A binder for this site must cover the greasy side chains of a β-sheet while accommodating the acidic and basic groups among them, which are costly to strip of water. The target is a DUF4440 domain-containing protein from a Nitrospirota bacterium.

Target sequence: MLQNTIKTLVAVTLLVLGYQSTVNAGKDTQCKADIQILLNNYQQALNDSDASKVAPLYADDGVFMPSKKPSAIGRAQVKITYQEVFKELDLNIKFHIDEIERHGDIAFVRTTSDGKITLLEKNAIIKNNSRELFIMKRINDTWMIYRYIFNEMS

The starting design, a 76-residue minibinder, meets it with two helices: SNSNLSPEEIESTPGFAAAYRDAMAMQRETRKEYEALDADSKEKKKEKEDQLADIREMLKFLNTQLQKNEQALADA

Folding the sequences together gives this model.
Amino acid sequence: MLQNTIKTLVAVTLLVLGYQSTVNAGKDTQCKADIQILLNNYQQALNDSDASKVAPLYADDGVFMPSKKPSAIGRAQVKITYQEVFKELDLNIKFHIDEIERHGDIAFVRTTSDGKITLLEKNAIIKNNSRELFIMKRINDTWMIYRYIFNEMS
Amino acid sequence: SNSNLSPEEIESTPGFAAAYRDAMAMQRETRKEYEALDADSKEKKKEKEDQLADIREMLKFLNTQLQKNEQALADA
């Protein structure tokens, strides 16, 4: 009787430990998948020229560091800055993830991108070939862009 | 310093360190591109100078985060 009680307690303890380990591995995989979805949504919003879809992808205190413009601090400035960008440029770009490093509620995502940029005033098409750094932050179980910088290679 | 960082904020230090490493690499490549420009390429040189300034601001942000987290770990 005592040995059966001890065996039962040990078995329950081992099952709990195994369950927690499986849940943590699944959560890690889900976090990286959610980060990929965030990046895909950002790419689509940029290619749609839709500043109203871009801005909610940023954290409330997120920062966008555009080329040749002041940094946009917070969602309201991100929206305004992208409205200005989309008056000048039509983007047709694709991000390629080179690295995702997630540590808790912070992830570093390094990408390159290619595609085409149409200069709307000149109606001219140029090639995009850029490198990008994202810092992404999970806020209330939602991954958001916290910091973003890019520049053209060459 | 403020040592009330959550466990998740402390755990994020390797992510900021990786970002710092790659921001340094971006700075190095951008500097190479700047140095390769023709002396008469004033507009392109200005673009690279602006890019380098932006990278410097990112590095400053990342360095501040790393110093804050390092101090919190030392205080624990």

All structures and binding outcomes here come from computation rather than measurement. Each step makes substitutions in the template, the best binder so far, and they carry forward only if the variant becomes the new template.

What follows from changing glutamate 11 to threonine and threonine 30 to glutamine, both in helix 1?

Prediction: The modelled interface deteriorates, and no reliable pose emerges. Glu11 rests against target Gly104, while Thr30 hydrogen-bonds to target Arg131 and Asn151. The longer glutamine may overshoot those partners.

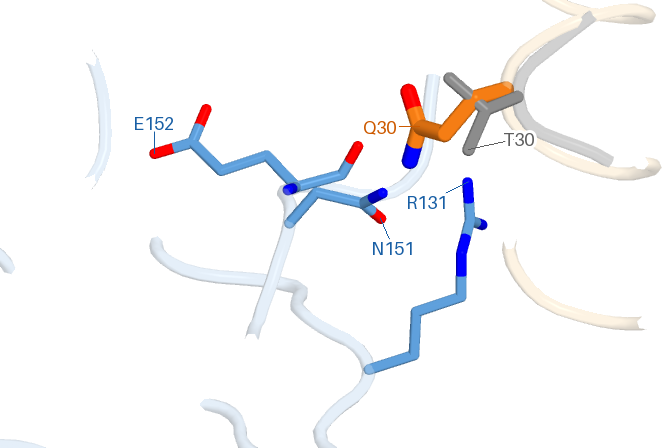
Threonine 30 (gray) to glutamine (orange), overlaid near target Arg131, Asn151 and Glu152 (blue). Only one of the repeated predictions is pictured each time, with dashes for its possible hydrogen bonds; the discussion ignores those that don't recur across predictions.

How does helix 1 take proline 14 to glycine and glutamate 29 to proline?

Prediction: The variant is a poorer predicted binder, with uncertain placement. Pro14 lies against target His103, and Glu29 grazes target Arg131. Flexible glycine or a mid-helix proline could unsettle the helix.

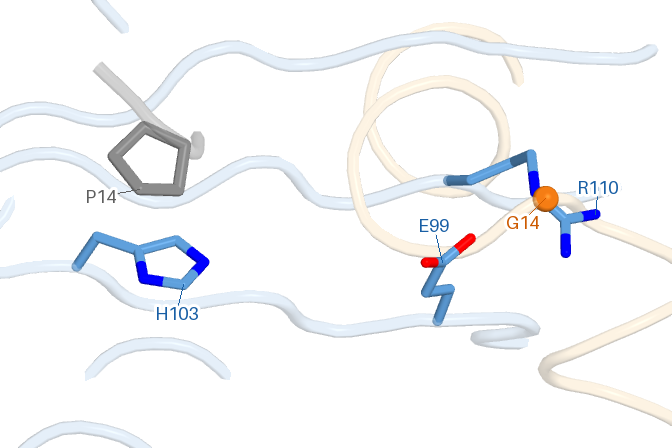
Proline 14 to glycine, overlaid near target Glu99, His103 and Arg110.

What about serine 12 to isoleucine alone?

Prediction: The predicted effect is negative. In helix 1, Ser12 sits against target Ile106. The variant cannot be placed reliably, perhaps because a branched side chain needs more room.

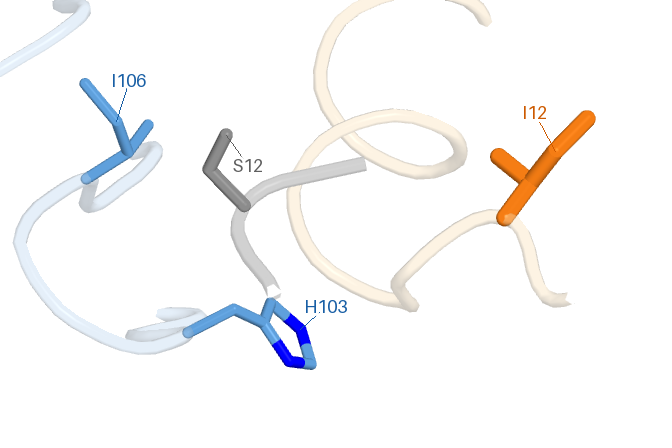
Serine 12 to isoleucine, overlaid near target His103 and Ile106.

What comes of glutamine 27 to glutamate and arginine 56 to glutamate, one in each helix?

Prediction: The modelled interface improves greatly, making this the template. Neither position steadily touches the target before or after. Elsewhere, Ala18 gains target Phe108, while Met26 and Phe61 lose target Leu133 and Ile135, respectively. These contacts do not explain the gain.

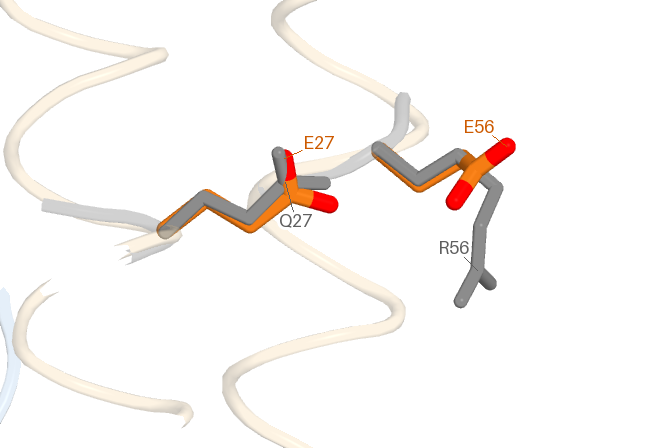
Glutamine 27 and arginine 56 to glutamate, with no target residue close enough to draw.

How do lysine 44 to aspartate and phenylalanine 61 to methionine fare in helix 2?

Prediction: Together they give a poorer predicted binder. Lys44's hydrogen bond to the backbone of target Ser154 disappears. Position 61 keeps target Arg147 but trades target Tyr146 for Val63 and Met65. The lost bond may matter, though neither substitution is isolated.

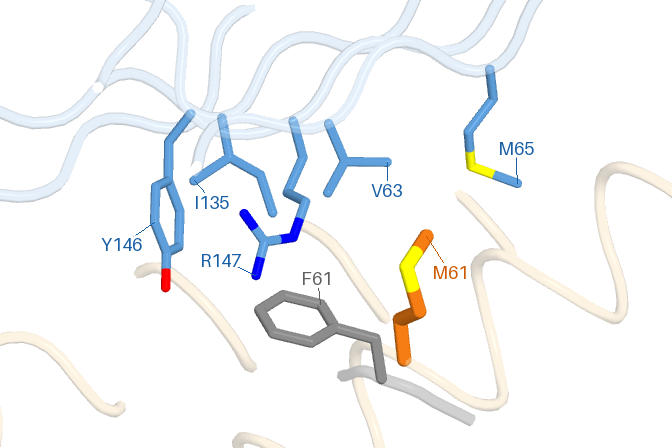
Phenylalanine 61 to methionine, beside target Val63, Met65, Tyr146 and Arg147.

What if isoleucine 55 and methionine 58 both change to glutamine?

Prediction: The modelled interface deteriorates sharply, leaving no dependable pose. Both helix 2 residues cover target Ile149, and Met58 also meets target Met65 and Arg147. Polar amides probably suit this greasy patch poorly.

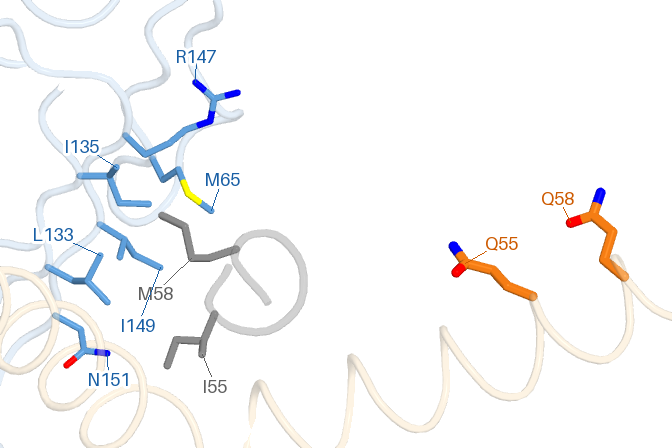
Isoleucine 55 and methionine 58 to glutamine, overlaid near target Met65, Arg147 and Ile149.

What do glutamate 11 to methionine and arginine 21 to tyrosine do in helix 1?

Prediction: Their predicted effect is strongly negative, and the pose is unresolved. Glu11 touches target Gly104, while Arg21 forms salt bridges with target Glu99 and Glu101. Neutral tyrosine cannot replace that charge pairing, a plausible cause.

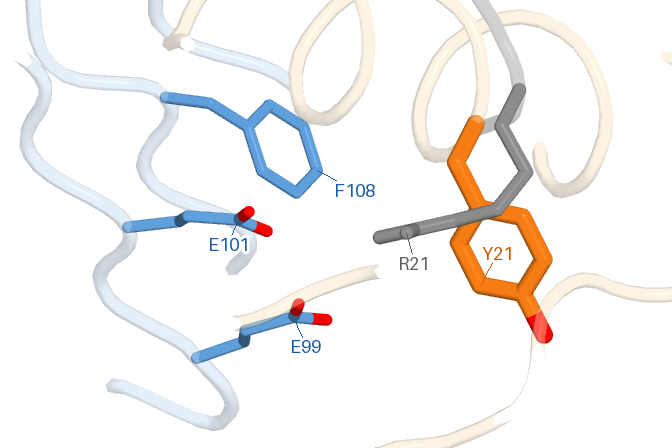
Arginine 21 to tyrosine, overlaid near target Glu99, Glu101 and Phe108.

How does helix 2 respond to lysine 48 to tyrosine and aspartate 54 to isoleucine?

Prediction: A far poorer predicted binder results, without a trustworthy pose. Lys48 hydrogen-bonds to the target backbone at Glu152 and Ser154, which a rigid ring may be unable to match. Asp54 only brushes target Met65, Pro66 and Ile149.

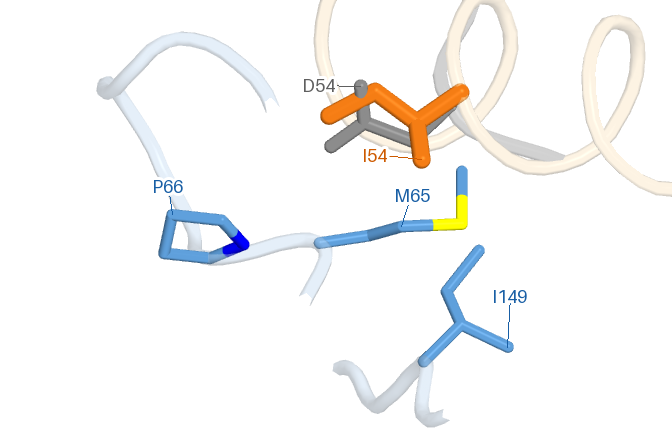
Aspartate 54 to isoleucine, overlaid near target Met65, Pro66 and Ile149.

What happens with aspartate 22 to glutamate and asparagine 63 to glutamate?

Prediction: The predicted effect is positive, and both join the template. In helix 1, Glu22 keeps target Phe108 and the salt bridge to target Arg110. It also reaches target Leu133, possibly offsetting the like charge of nearby target Glu99. Position 63, in helix 2, has no lasting contact either way.

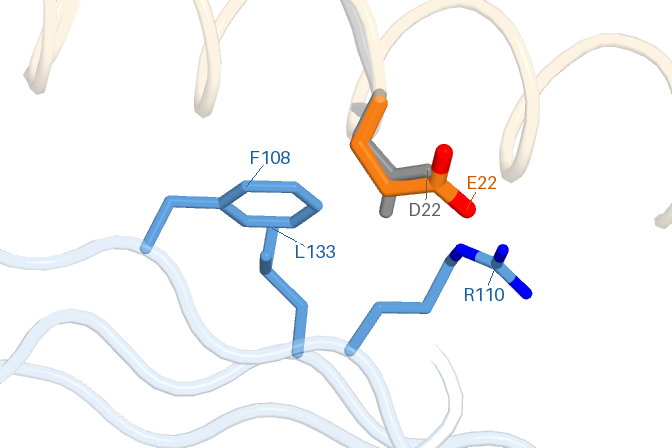
Aspartate 22 to glutamate, overlaid near target Phe108, Arg110 and Leu133.

Where do isoleucine 10 to alanine and glutamine 51 to glutamate lead?

Prediction: The modelled interface deteriorates. Position 10 has no steady partner before or after. Glu51, in helix 2, retains target Asn151 and adds a hydrogen bond to target Glu152's backbone. However, Glu33 and Lys48 lose theirs to target Ser154, which may cost more.

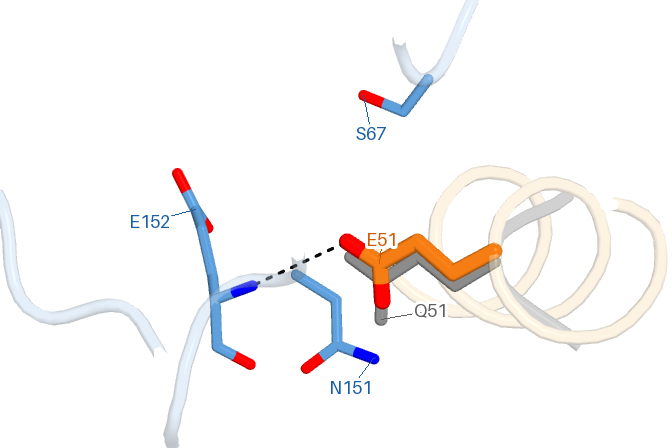
Glutamine 51 to glutamate, beside target Ser67, Asn151 and Glu152.

What results from tyrosine 20 to glutamine and methionine 58 to tyrosine?

Prediction: This is a much poorer predicted binder, with no settled placement. Tyr20 lacks a steady partner, whereas flexible Met58 fits among target Met65, Arg147 and Ile149. An aromatic ring might crowd that space.

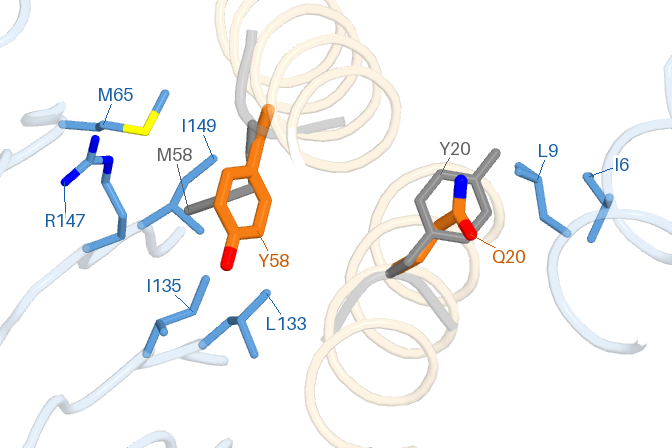
Tyrosine 20 to glutamine and methionine 58 to tyrosine, overlaid with target Ile6, Leu9, Met65, Arg147 and Ile149.

How about glutamate 22 to methionine with glutamate 57 to alanine?

Prediction: The pair has a negative predicted effect. Met22 still touches target Phe108 and Arg110, but loses the salt bridge and target Leu133. In helix 2, Ala57 gives up a hydrogen bond to target Ser71 and most contact with target Met65. Either substitution could be responsible.

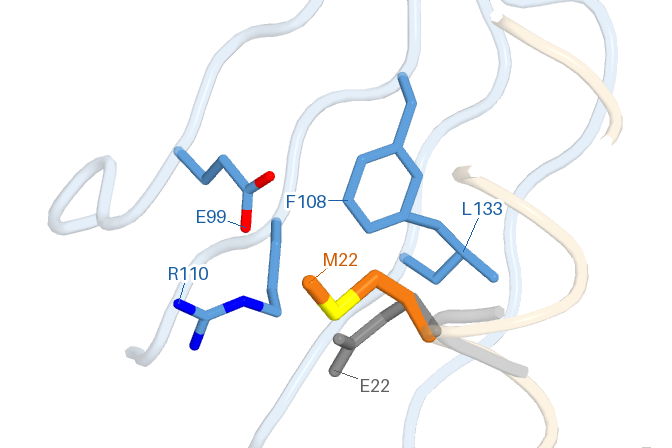
Glutamate 22 to methionine, beside target Glu99, Phe108, Arg110 and Leu133.

What does glutamate 11 to glutamine do by itself?

Prediction: It yields a better predicted binder, the new template. Both side chains merely skim target His103 and Gly104, while Met26 gains target Phe150 and Met58 gains target Ile135. Removing the charge may help, but the local contacts offer no clear explanation.

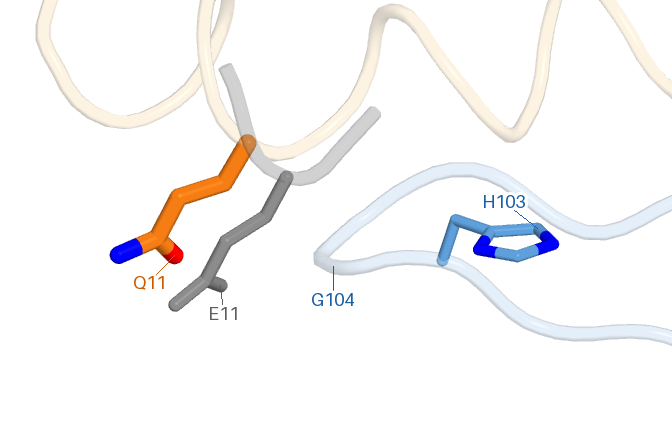
Glutamate 11 to glutamine, beside target His103 and Gly104.

What follows glutamate 29 to methionine and lysine 48 to arginine?

Prediction: The modelled interface deteriorates greatly, and its arrangement is uncertain. Glu29 grazes target Arg131, and Lys48 sits near that same arginine while bonding to target Glu152's backbone. A broader cationic group may fit badly there.

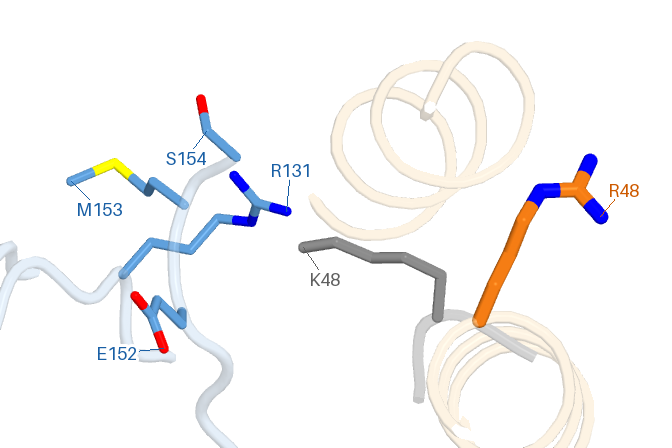
Lysine 48 to arginine, overlaid near target Arg131, Glu152, Met153 and Ser154.

And glycine 15 to serine with lysine 48 to tyrosine?

Prediction: The predicted effect is heavily negative, with no reliable pose. Gly15, in helix 1, lightly touches target His103 and Ile106. Losing lysine's bond to target Glu152 is again a suspect, although Lys48 is never changed alone.

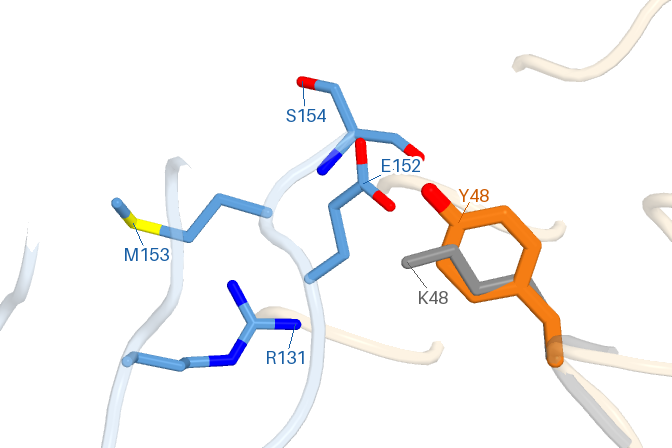
Lysine 48 to tyrosine, overlaid near target Arg131, Glu152, Met153 and Ser154.

What if arginine 21 and glutamate 29 both change to glutamine?

Prediction: The result is a far poorer predicted binder. Position 21 loses its salt bridge to target Glu101, while position 29 still grazes target Arg131. The missing bridge seems the likelier cause, though Glu33 also loses target Met153 and Ser154.

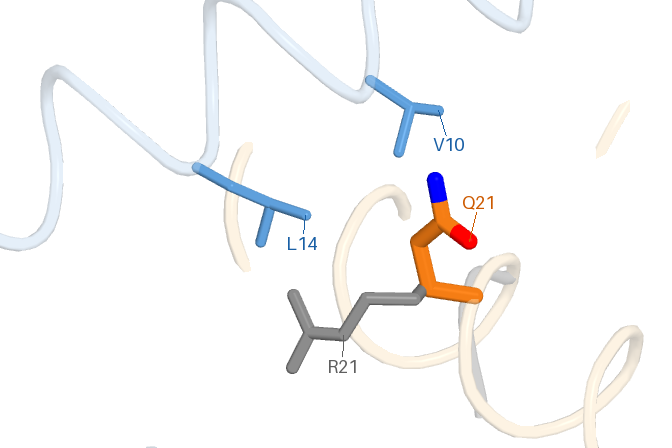
Arginine 21 to glutamine, overlaid near target Val10 and Leu14.

How do glutamate 22 to alanine and phenylalanine 61 to methionine combine?

Prediction: The modelled interface improves, and the template takes both. Ala22 keeps target Phe108 and Leu133, losing the bridge to target Arg110 but also the like charge beside target Glu99. Met61 again swaps target Tyr146 for Val63 and Met65. Relieved repulsion, new packing or both may contribute.

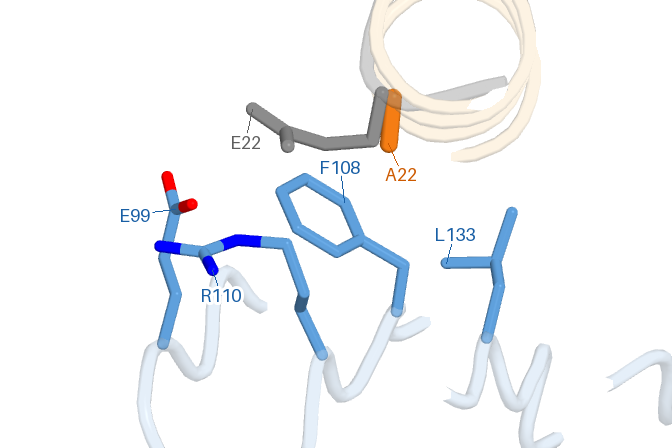
Glutamate 22 to alanine, beside target Glu99, Phe108, Arg110 and Leu133.

What does lysine 44 to aspartate do alone?

Prediction: Predicted binding is essentially unchanged, so the template stays. Lys44 now only brushes target Ser154, and Asp44 has no steady partner, so there is probably little to lose.

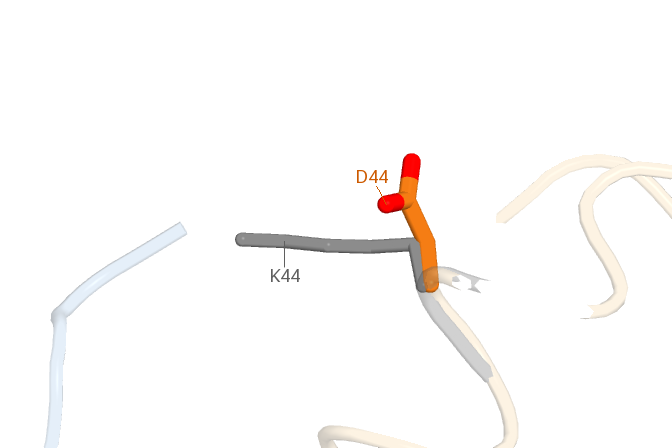
Lysine 44 to aspartate, with no target residue close enough to draw.

The best design overall, a far better predicted binder than the start, carries Gln11, Ala22, Glu27, Glu56, Met61 and Glu63 and has a confidently modelled interface: SNSNLSPEEIQSTPGFAAAYRAAMAMERETRKEYEALDADSKEKKKEKEDQLADIEEMLKMLETQLQKNEQALADA

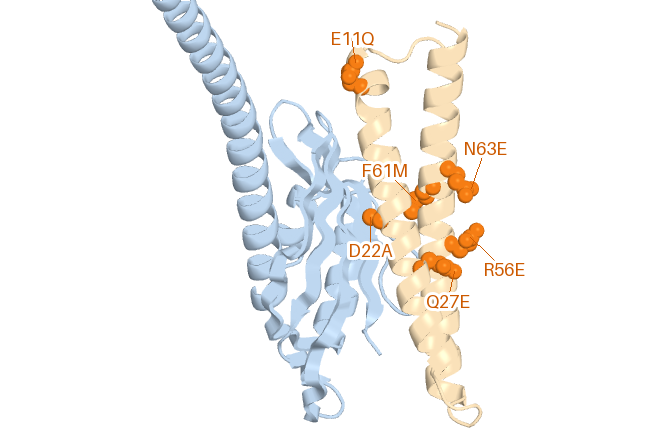
The final complex, with the target pale blue, the binder pale orange and substituted side chains as orange spheres.

For this target, the predictions favor a nonpolar center. On helix 1, small Ala18, Ala19 and Ala22 cover target Phe108, Leu133 and Ile135. Met26, Ile55, Met58 and Met61 extend that cover across target Val63, Met65 and Ile149.

Around it, they favor matched polar partners: Arg21, Glu33 and Glu47 pairing with target Glu101, Arg131 and Lys68, and Thr30, Lys48 and Glu57 hydrogen-bonding to target Asn151, Glu152 and Ser71, respectively. Glutamine is preferred to glutamate at binder position 11, and the Glu27 and Glu56 pair is favored despite lacking steady contacts.

The predictions argue against isoleucine at binder position 12. With less certainty, because these substitutions come in pairs, they also disfavor polar amides at 55 and 58, a ring at 58, proline within helix 1, and replacing Arg21 or Lys48.